A Minibinder for Antibiotic Biosynthesis Monooxygenase

The target is antibiotic biosynthesis monooxygenase from a Caldilineaceae bacterium; the sequence shown may be one domain of it.

Target: MTHARFVYVHLQPDKIDNAIALFRHTILPATQEQTGFQGARLLVDRTSAQGVIVTLWESEAAMHATEASGYLGEQLAKLGELFSAPPTRAAYELAISV

Starting binder: NEENLGEKIESPKAVEDQIKLFKKLVEPKLDPGDALTWTSVFKGRVKSAKYKREVENLLKEFEGWLIKTAGMSEKDAKSIIDKLLDVVGNL

Nothing here was measured in a lab: the structures are computed, and each effect is a call made from a structure prediction model's own scoring of the interface.

1. Q: Determine whether predicted binding rises after Thr37 to Ile in the starting design, the first parent. Thr37 sits on the binder's second helix and packs against the target's Pro86 and Pro87.
A: Yes, it is predicted to rise. Ile37 now packs on the target's Leu76 and Pro86. Nearby, the binder's Leu36 also reaches Glu74, and Ser40 adds a hydrogen bond to the backbone of Glu81. A likely reason is that a larger, greasier side chain suits this nonpolar patch better. Ile37 is carried forward in the new parent.

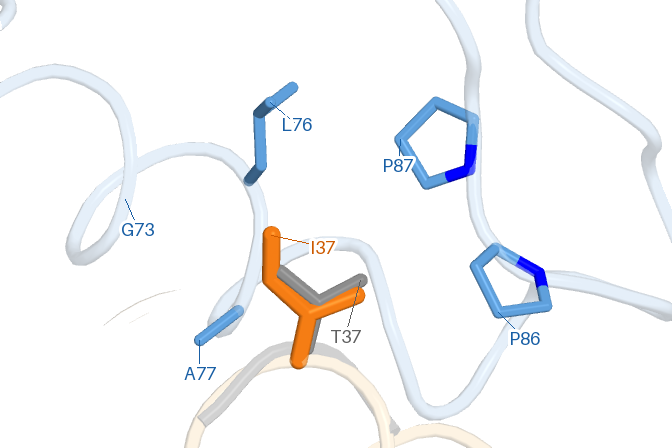
Thr37 to Ile, with the old side chain in gray, the new one in orange and the target's Gly73, Leu76, Ala77, Pro86 and Pro87 in blue. Throughout, dashed lines are the polar contacts of just the one model drawn; only those that persist from model to model count as bonds in the text.

2. Q: If we make Ser48 to Lys, do we lose predicted affinity? Ser48 lies further along the same helix, only grazing the target's Gln12 and Lys15.
A: Yes, affinity is predicted to fall, and the parent stays. Lys48 does gain a hydrogen bond to Gln12 and a salt bridge with Asp14, while the binder's Leu36 loses its packing on Ala77. The new contacts evidently don't pay for themselves; one possible cost is placing a positive charge near the target's own Lys15.

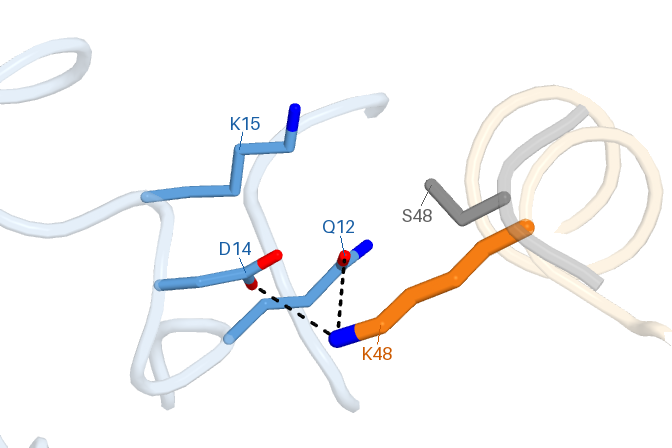
Ser48 to Lys, shown with the target's Gln12, Asp14 and Lys15.

3. Q: What consequence do two changes made together, Ser40 to Asp and Lys43 to Gln, have for predicted binding? Ser40 hydrogen-bonds to the backbone of the target's Ala77 and Glu81 and packs on Ala77 and Gly80. Lys43 packs on Glu81 and forms a salt bridge with it.
A: Binding is predicted to become much weaker, so the parent is kept. The model gives no trustworthy placement for this mutant, and so no new contacts to read. The pair puts a negative charge near Glu81 and removes a positive one, which probably hurts, but the two changes can't be judged separately.

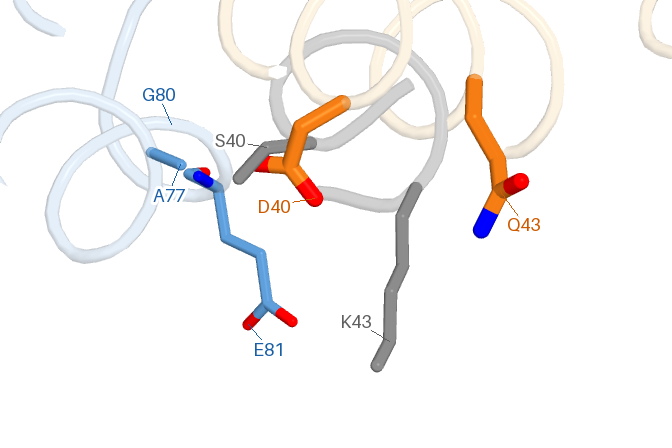
Ser40 to Asp and Lys43 to Gln, shown with the target's Ala77, Gly80 and Glu81.

4. Q: Estimate whether Leu36 to His improves, impairs or maintains predicted binding. Leu36 is on the second helix and packs on the target's Glu74 and Ala77.
A: It likely impairs binding, and the parent is unchanged. His36 still packs on Ala77 but no longer on Glu74, and the binder's Ser40 loses its hydrogen bond to the backbone of Glu81. The more polar histidine is probably a poorer partner for Ala77 than leucine.

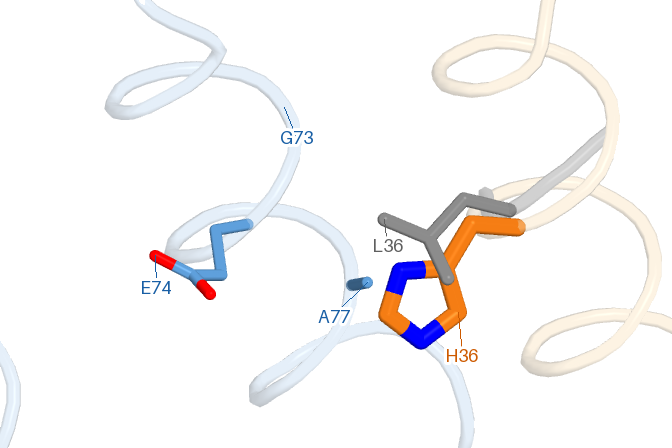
Leu36 to His, shown with the target's Gly73, Glu74 and Ala77.

5. Q: Does Val41 to His compromise predicted binding relative to the parent? Val41, in the middle of the second helix, packs on the target's Gly80, Phe83 and Ala85.
A: Yes, it is predicted to compromise it badly, and the parent stands. The mutant's pose is too uncertain to say what His41 touches. The likely trouble is a bulkier, polar ring where a compact, nonpolar side chain had been.

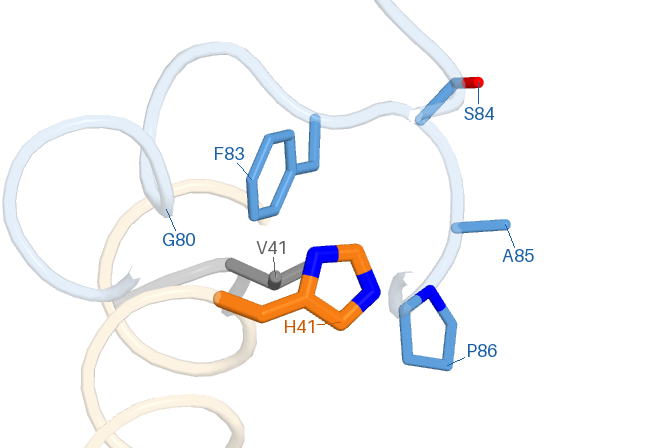
Val41 to His, shown with the target's Gly80, Phe83, Ser84, Ala85 and Pro86.

6. Q: Determine whether predicted binding rises after a double change, Ile37 to Tyr with Arg45 to Ile. Ile37 packs on the target's Leu76 and Pro86; Arg45, lower on the same helix, packs on Ser84 and hydrogen-bonds to its backbone.
A: No, it is predicted to fall a long way, and the parent remains. No reliable interface emerges for the mutant. Isoleucine can't make a side-chain hydrogen bond as Arg45 did, which may matter, though this mutant alone can't tell us which change does the harm.

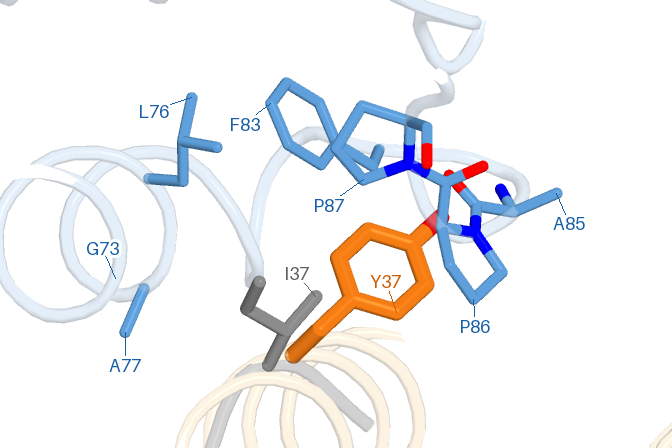
Ile37 to Tyr, laid onto the earlier design's pose, with the target's Gly73, Leu76, Ala77, Phe83, Ala85, Pro86 and Pro87.

7. Q: If we make Asn90 to Lys, do we lose predicted affinity? Asn90 is near the end of the binder's last helix and has no lasting contact with the target.
A: No, affinity is predicted to hold at about the same level, and the parent is retained. Lys90 finds no lasting contact either, which fits a position away from the interface.

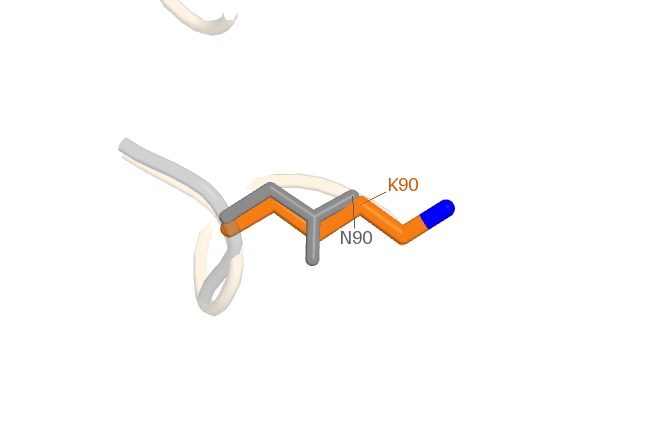
Asn90 to Lys, with no target residue close enough to be drawn.

8. Q: What consequence does Arg45 to Lys have for predicted binding? Arg45 hydrogen-bonds to the backbone of the target's Ser84 and packs on that residue.
A: Binding is predicted to become far weaker, and the parent holds its place. The model can't place the mutant with confidence. Lysine keeps the positive charge, so charge alone seems not to be enough here; arginine's larger, flatter end group is probably part of what counts.

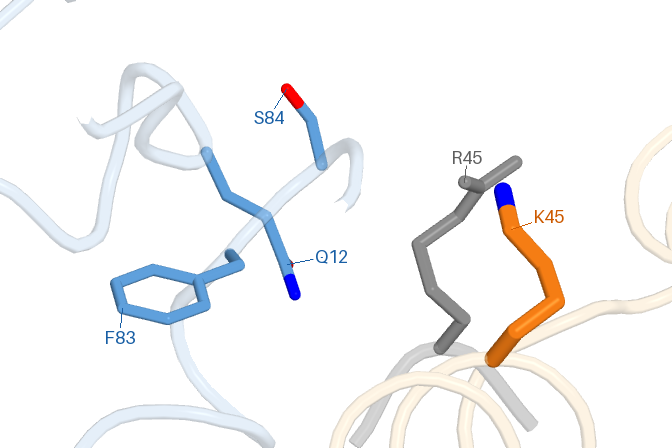
Arg45 to Lys, shown with the target's Gln12, Phe83 and Ser84.

9. Q: Estimate whether Ile37 to Gly together with Lys43 to Tyr improves, impairs or maintains predicted binding. Ile37 packs on the target's Leu76 and Pro86, and Lys43 packs on Glu81 while forming a salt bridge with it.
A: The pair likely impairs binding severely, and the parent is not replaced. Gly37 has little more than a glancing touch on Ala77. Tyr43 still packs on Glu81, but the salt bridge is gone. Leu36 loses its packing on Glu74 and Ala77, and Ser40 its hydrogen bond to the backbone of Glu81. Lost greasy surface and lost charge pairing may both contribute, in unknown shares.

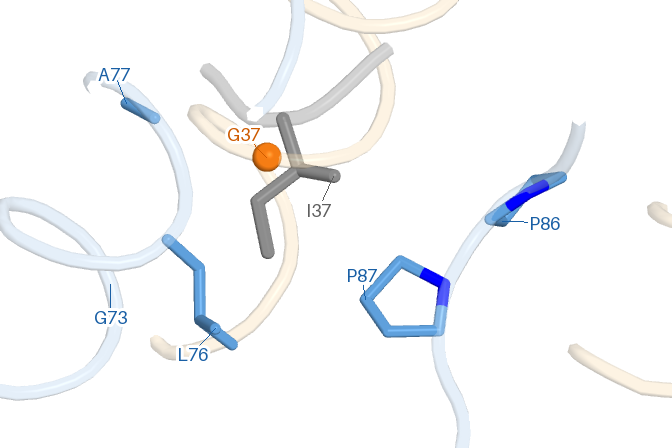
Ile37 to Gly, shown with the target's Gly73, Leu76, Ala77, Pro86 and Pro87.

10. Q: Does Ile37 to Asn compromise predicted binding relative to the parent? Here the packing of Ile37 on the target's Leu76 and Pro86 is tested by itself.
A: Yes, it is predicted to compromise it, and the parent is kept. Asn37 only skims Pro86 and Pro87. Val41 picks up packing on Pro86 and Ser48 a hydrogen bond to Lys15, but Leu36 loses Glu74, and Ser40 loses its hydrogen bonds to the backbone of Ala77 and Glu81. A polar side chain is probably a poor match for this nonpolar patch.

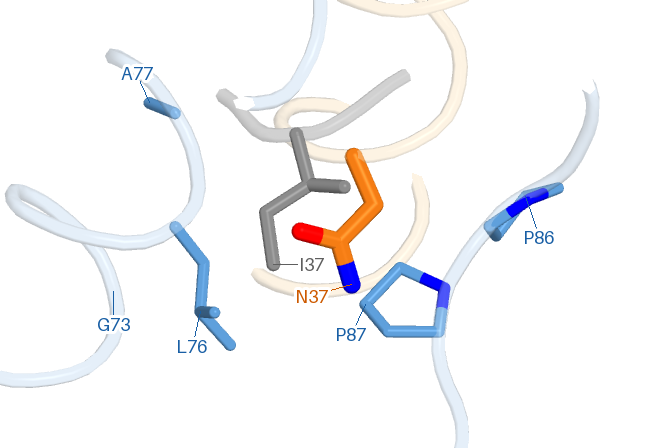
Ile37 to Asn, shown with the target's Gly73, Leu76, Ala77, Pro86 and Pro87.

11. Q: Determine whether predicted binding rises after Arg45 to His. Arg45 is the residue that packs on the target's Ser84 and hydrogen-bonds to its backbone.
A: No, it is predicted to drop sharply, leaving the parent as it was. His45 has no dependable position in the model. Histidine is shorter than arginine and often uncharged, so it probably can't stand in for it.

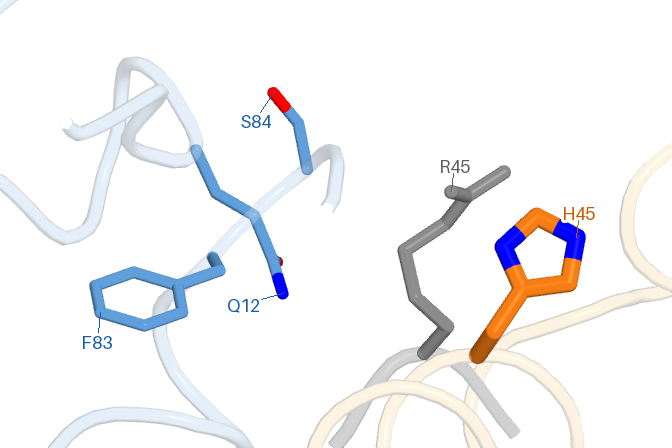
Arg45 to His, shown with the target's Gln12, Phe83 and Ser84.

12. Q: If we make Ser40 to Gly and Arg45 to Pro at once, do we lose predicted affinity? Ser40 hydrogen-bonds to the backbone of the target's Ala77 and Glu81 and packs on Ala77 and Gly80; Arg45 holds Ser84 as before.
A: Yes, a great deal of affinity is predicted to go, and the parent stays. The mutant's interface can't be read with any confidence. Both changes remove side chains that hydrogen-bond to the target, and proline tends to disrupt a helix, so the loss can't be assigned to either one.

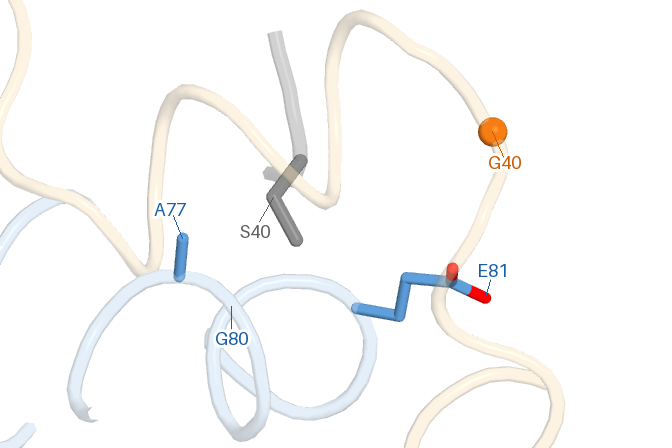
Ser40 to Gly, laid onto the earlier design's pose, with the target's Ala77, Gly80 and Glu81.

13. Q: What consequence does Arg45 to Glu have for predicted binding? The change reverses the charge of the side chain that contacts the target's Ser84.
A: Binding is predicted to become far weaker, and the parent is unaltered. Again there is no firm pose from which to read contacts. Glutamate is shorter as well as oppositely charged, and either difference could explain the loss.

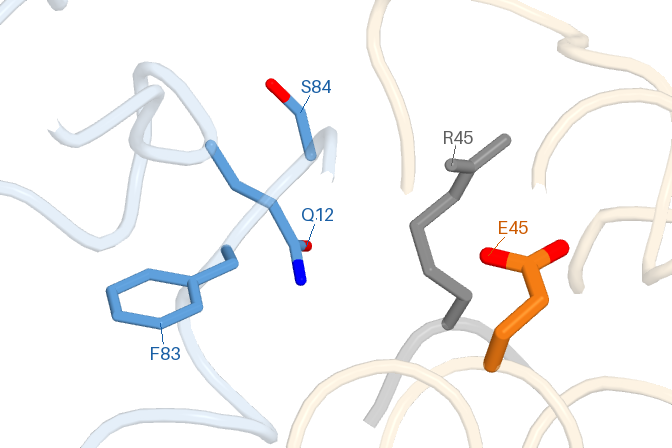
Arg45 to Glu, shown with the target's Gln12, Phe83 and Ser84.

14. Q: Estimate whether Pro28 to Lys improves, impairs or maintains predicted binding. Pro28 is towards the end of the binder's first helix and has no lasting contact with the target.
A: It likely improves binding. Lys28 makes no lasting contact either, so the contacts don't explain the gain. The new parent carries Lys28 along with Ile37.

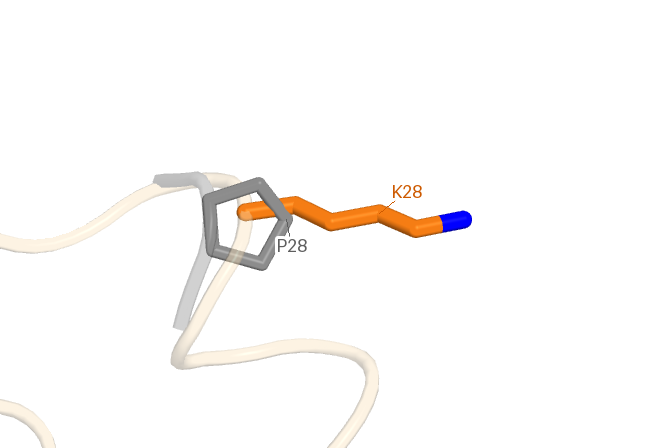
Pro28 to Lys, with no target residue close enough to be drawn.

15. Q: Do Leu36 to Met and Arg45 to Lys, made together, compromise predicted binding relative to the new parent? In it, Leu36 packs on the target's Ala77, and Arg45 packs on Gln12 and Ser84 and hydrogen-bonds to the backbone of Ser84.
A: Yes, they are predicted to compromise it heavily, and the parent is retained. The model offers no settled pose. Arg45 to Lys was already predicted to be very harmful alone, so it may account for much of this; the effect of Met36 stays unknown.

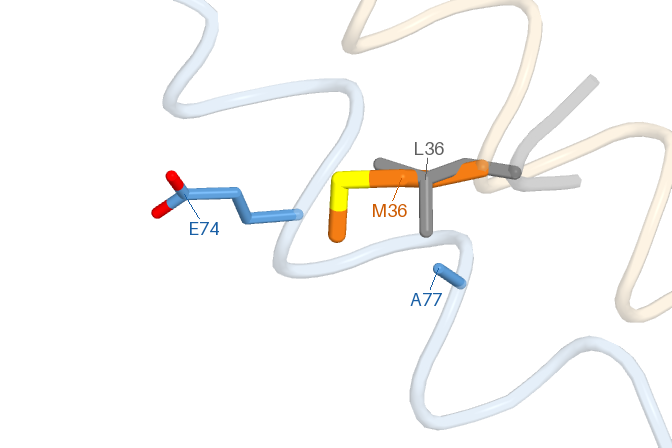
Leu36 to Met, shown with the target's Glu74 and Ala77.

16. Q: Determine whether predicted binding rises after Arg45 to Ser. Arg45 still packs on the target's Gln12 and Ser84, with its hydrogen bond to the backbone of Ser84.
A: No, it is predicted to fall steeply, and the parent stays. Ser45 scarcely meets Phe83. Elsewhere Leu21 gains packing on Pro86, and Asp31 and Asp34 gain salt bridges with the target's Arg89, while Ile37 loses Pro86 and Ser48 loses its hydrogen bond to Gln12. Serine is probably too small to replace what arginine did, and the new contacts don't make up for it.

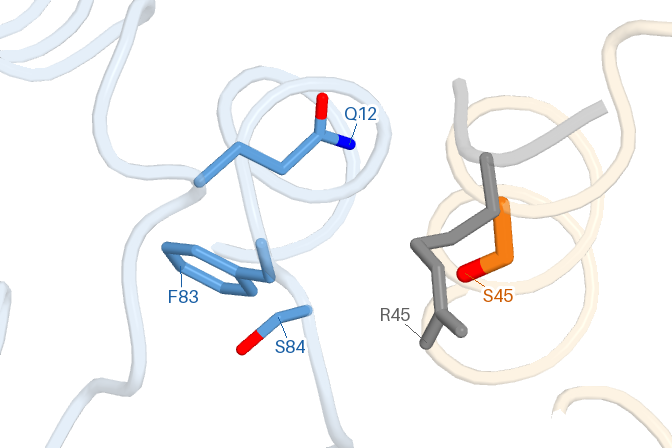
Arg45 to Ser, shown with the target's Gln12, Phe83 and Ser84.

17. Q: If we make Lys47 to Arg and Ser48 to Gln together, do we lose predicted affinity? Lys47 has no lasting contact with the target, while Ser48 hydrogen-bonds to Gln12 and Lys15.
A: No, we are predicted to gain it, by a large margin. Arg47 forms a salt bridge with the target's Glu81, and Gln48 keeps the hydrogen bond to Gln12 but not the one to Lys15. Asp34 gains a salt bridge with Arg89, and Ile37 shifts from Pro86 to Gly73 and Pro87. The added charge pairing probably helps, but the two changes were not tested apart. Both are carried forward.

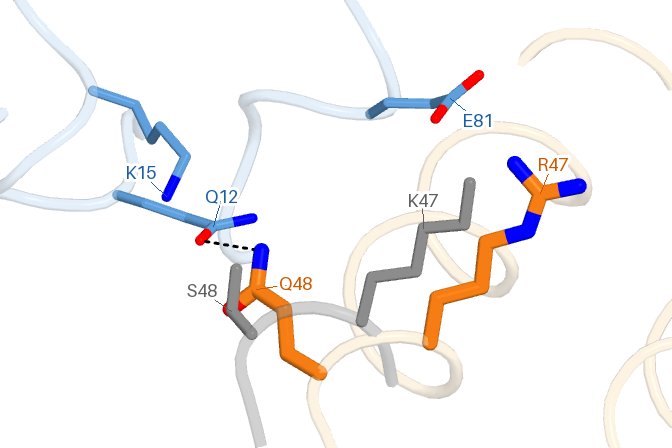
Lys47 to Arg and Ser48 to Gln, shown with the target's Gln12, Lys15 and Glu81.

This last mutant is the best design overall by prediction, far ahead of the start, and combines Lys28, Ile37, Arg47 and Gln48.

Final binder: NEENLGEKIESPKAVEDQIKLFKKLVEKKLDPGDALIWTSVFKGRVRQAKYKREVENLLKEFEGWLIKTAGMSEKDAKSIIDKLLDVVGNL

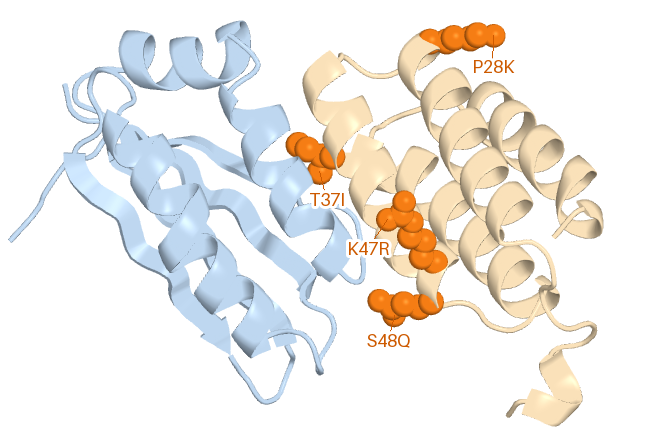
The whole final complex, with the target in pale blue, the binder in pale orange and the side chains that differ from the start as orange spheres.

Q: What does this target want from a binder?
A: The predictions favor a second helix that carries most of the interface. Position 45 gives the clearest lesson: keep arginine against the target's Ser84, since Lys, His, Glu and Ser each look far worse alone. Position 37 favors a greasy side chain such as isoleucine near Leu76 and the prolines; Asn is predicted to be worse by itself, and Gly and Tyr fail only in pairs. Position 41 favors compact, nonpolar valine over histidine, and position 36 leucine over histidine.

Near Glu81, the predictions favor positive charge, with Lys43 and Arg47 both pairing with it. Small, hydrogen-bonding Ser40 also looks worth keeping, though positions 40 and 43 were only ever changed alongside others. At position 48, neutral glutamine appears in the best design, together with Arg47, whereas lysine alone is predicted to hurt. Away from the interface, Lys28 is predicted to help for reasons the contacts don't show, and Lys90 to make little difference.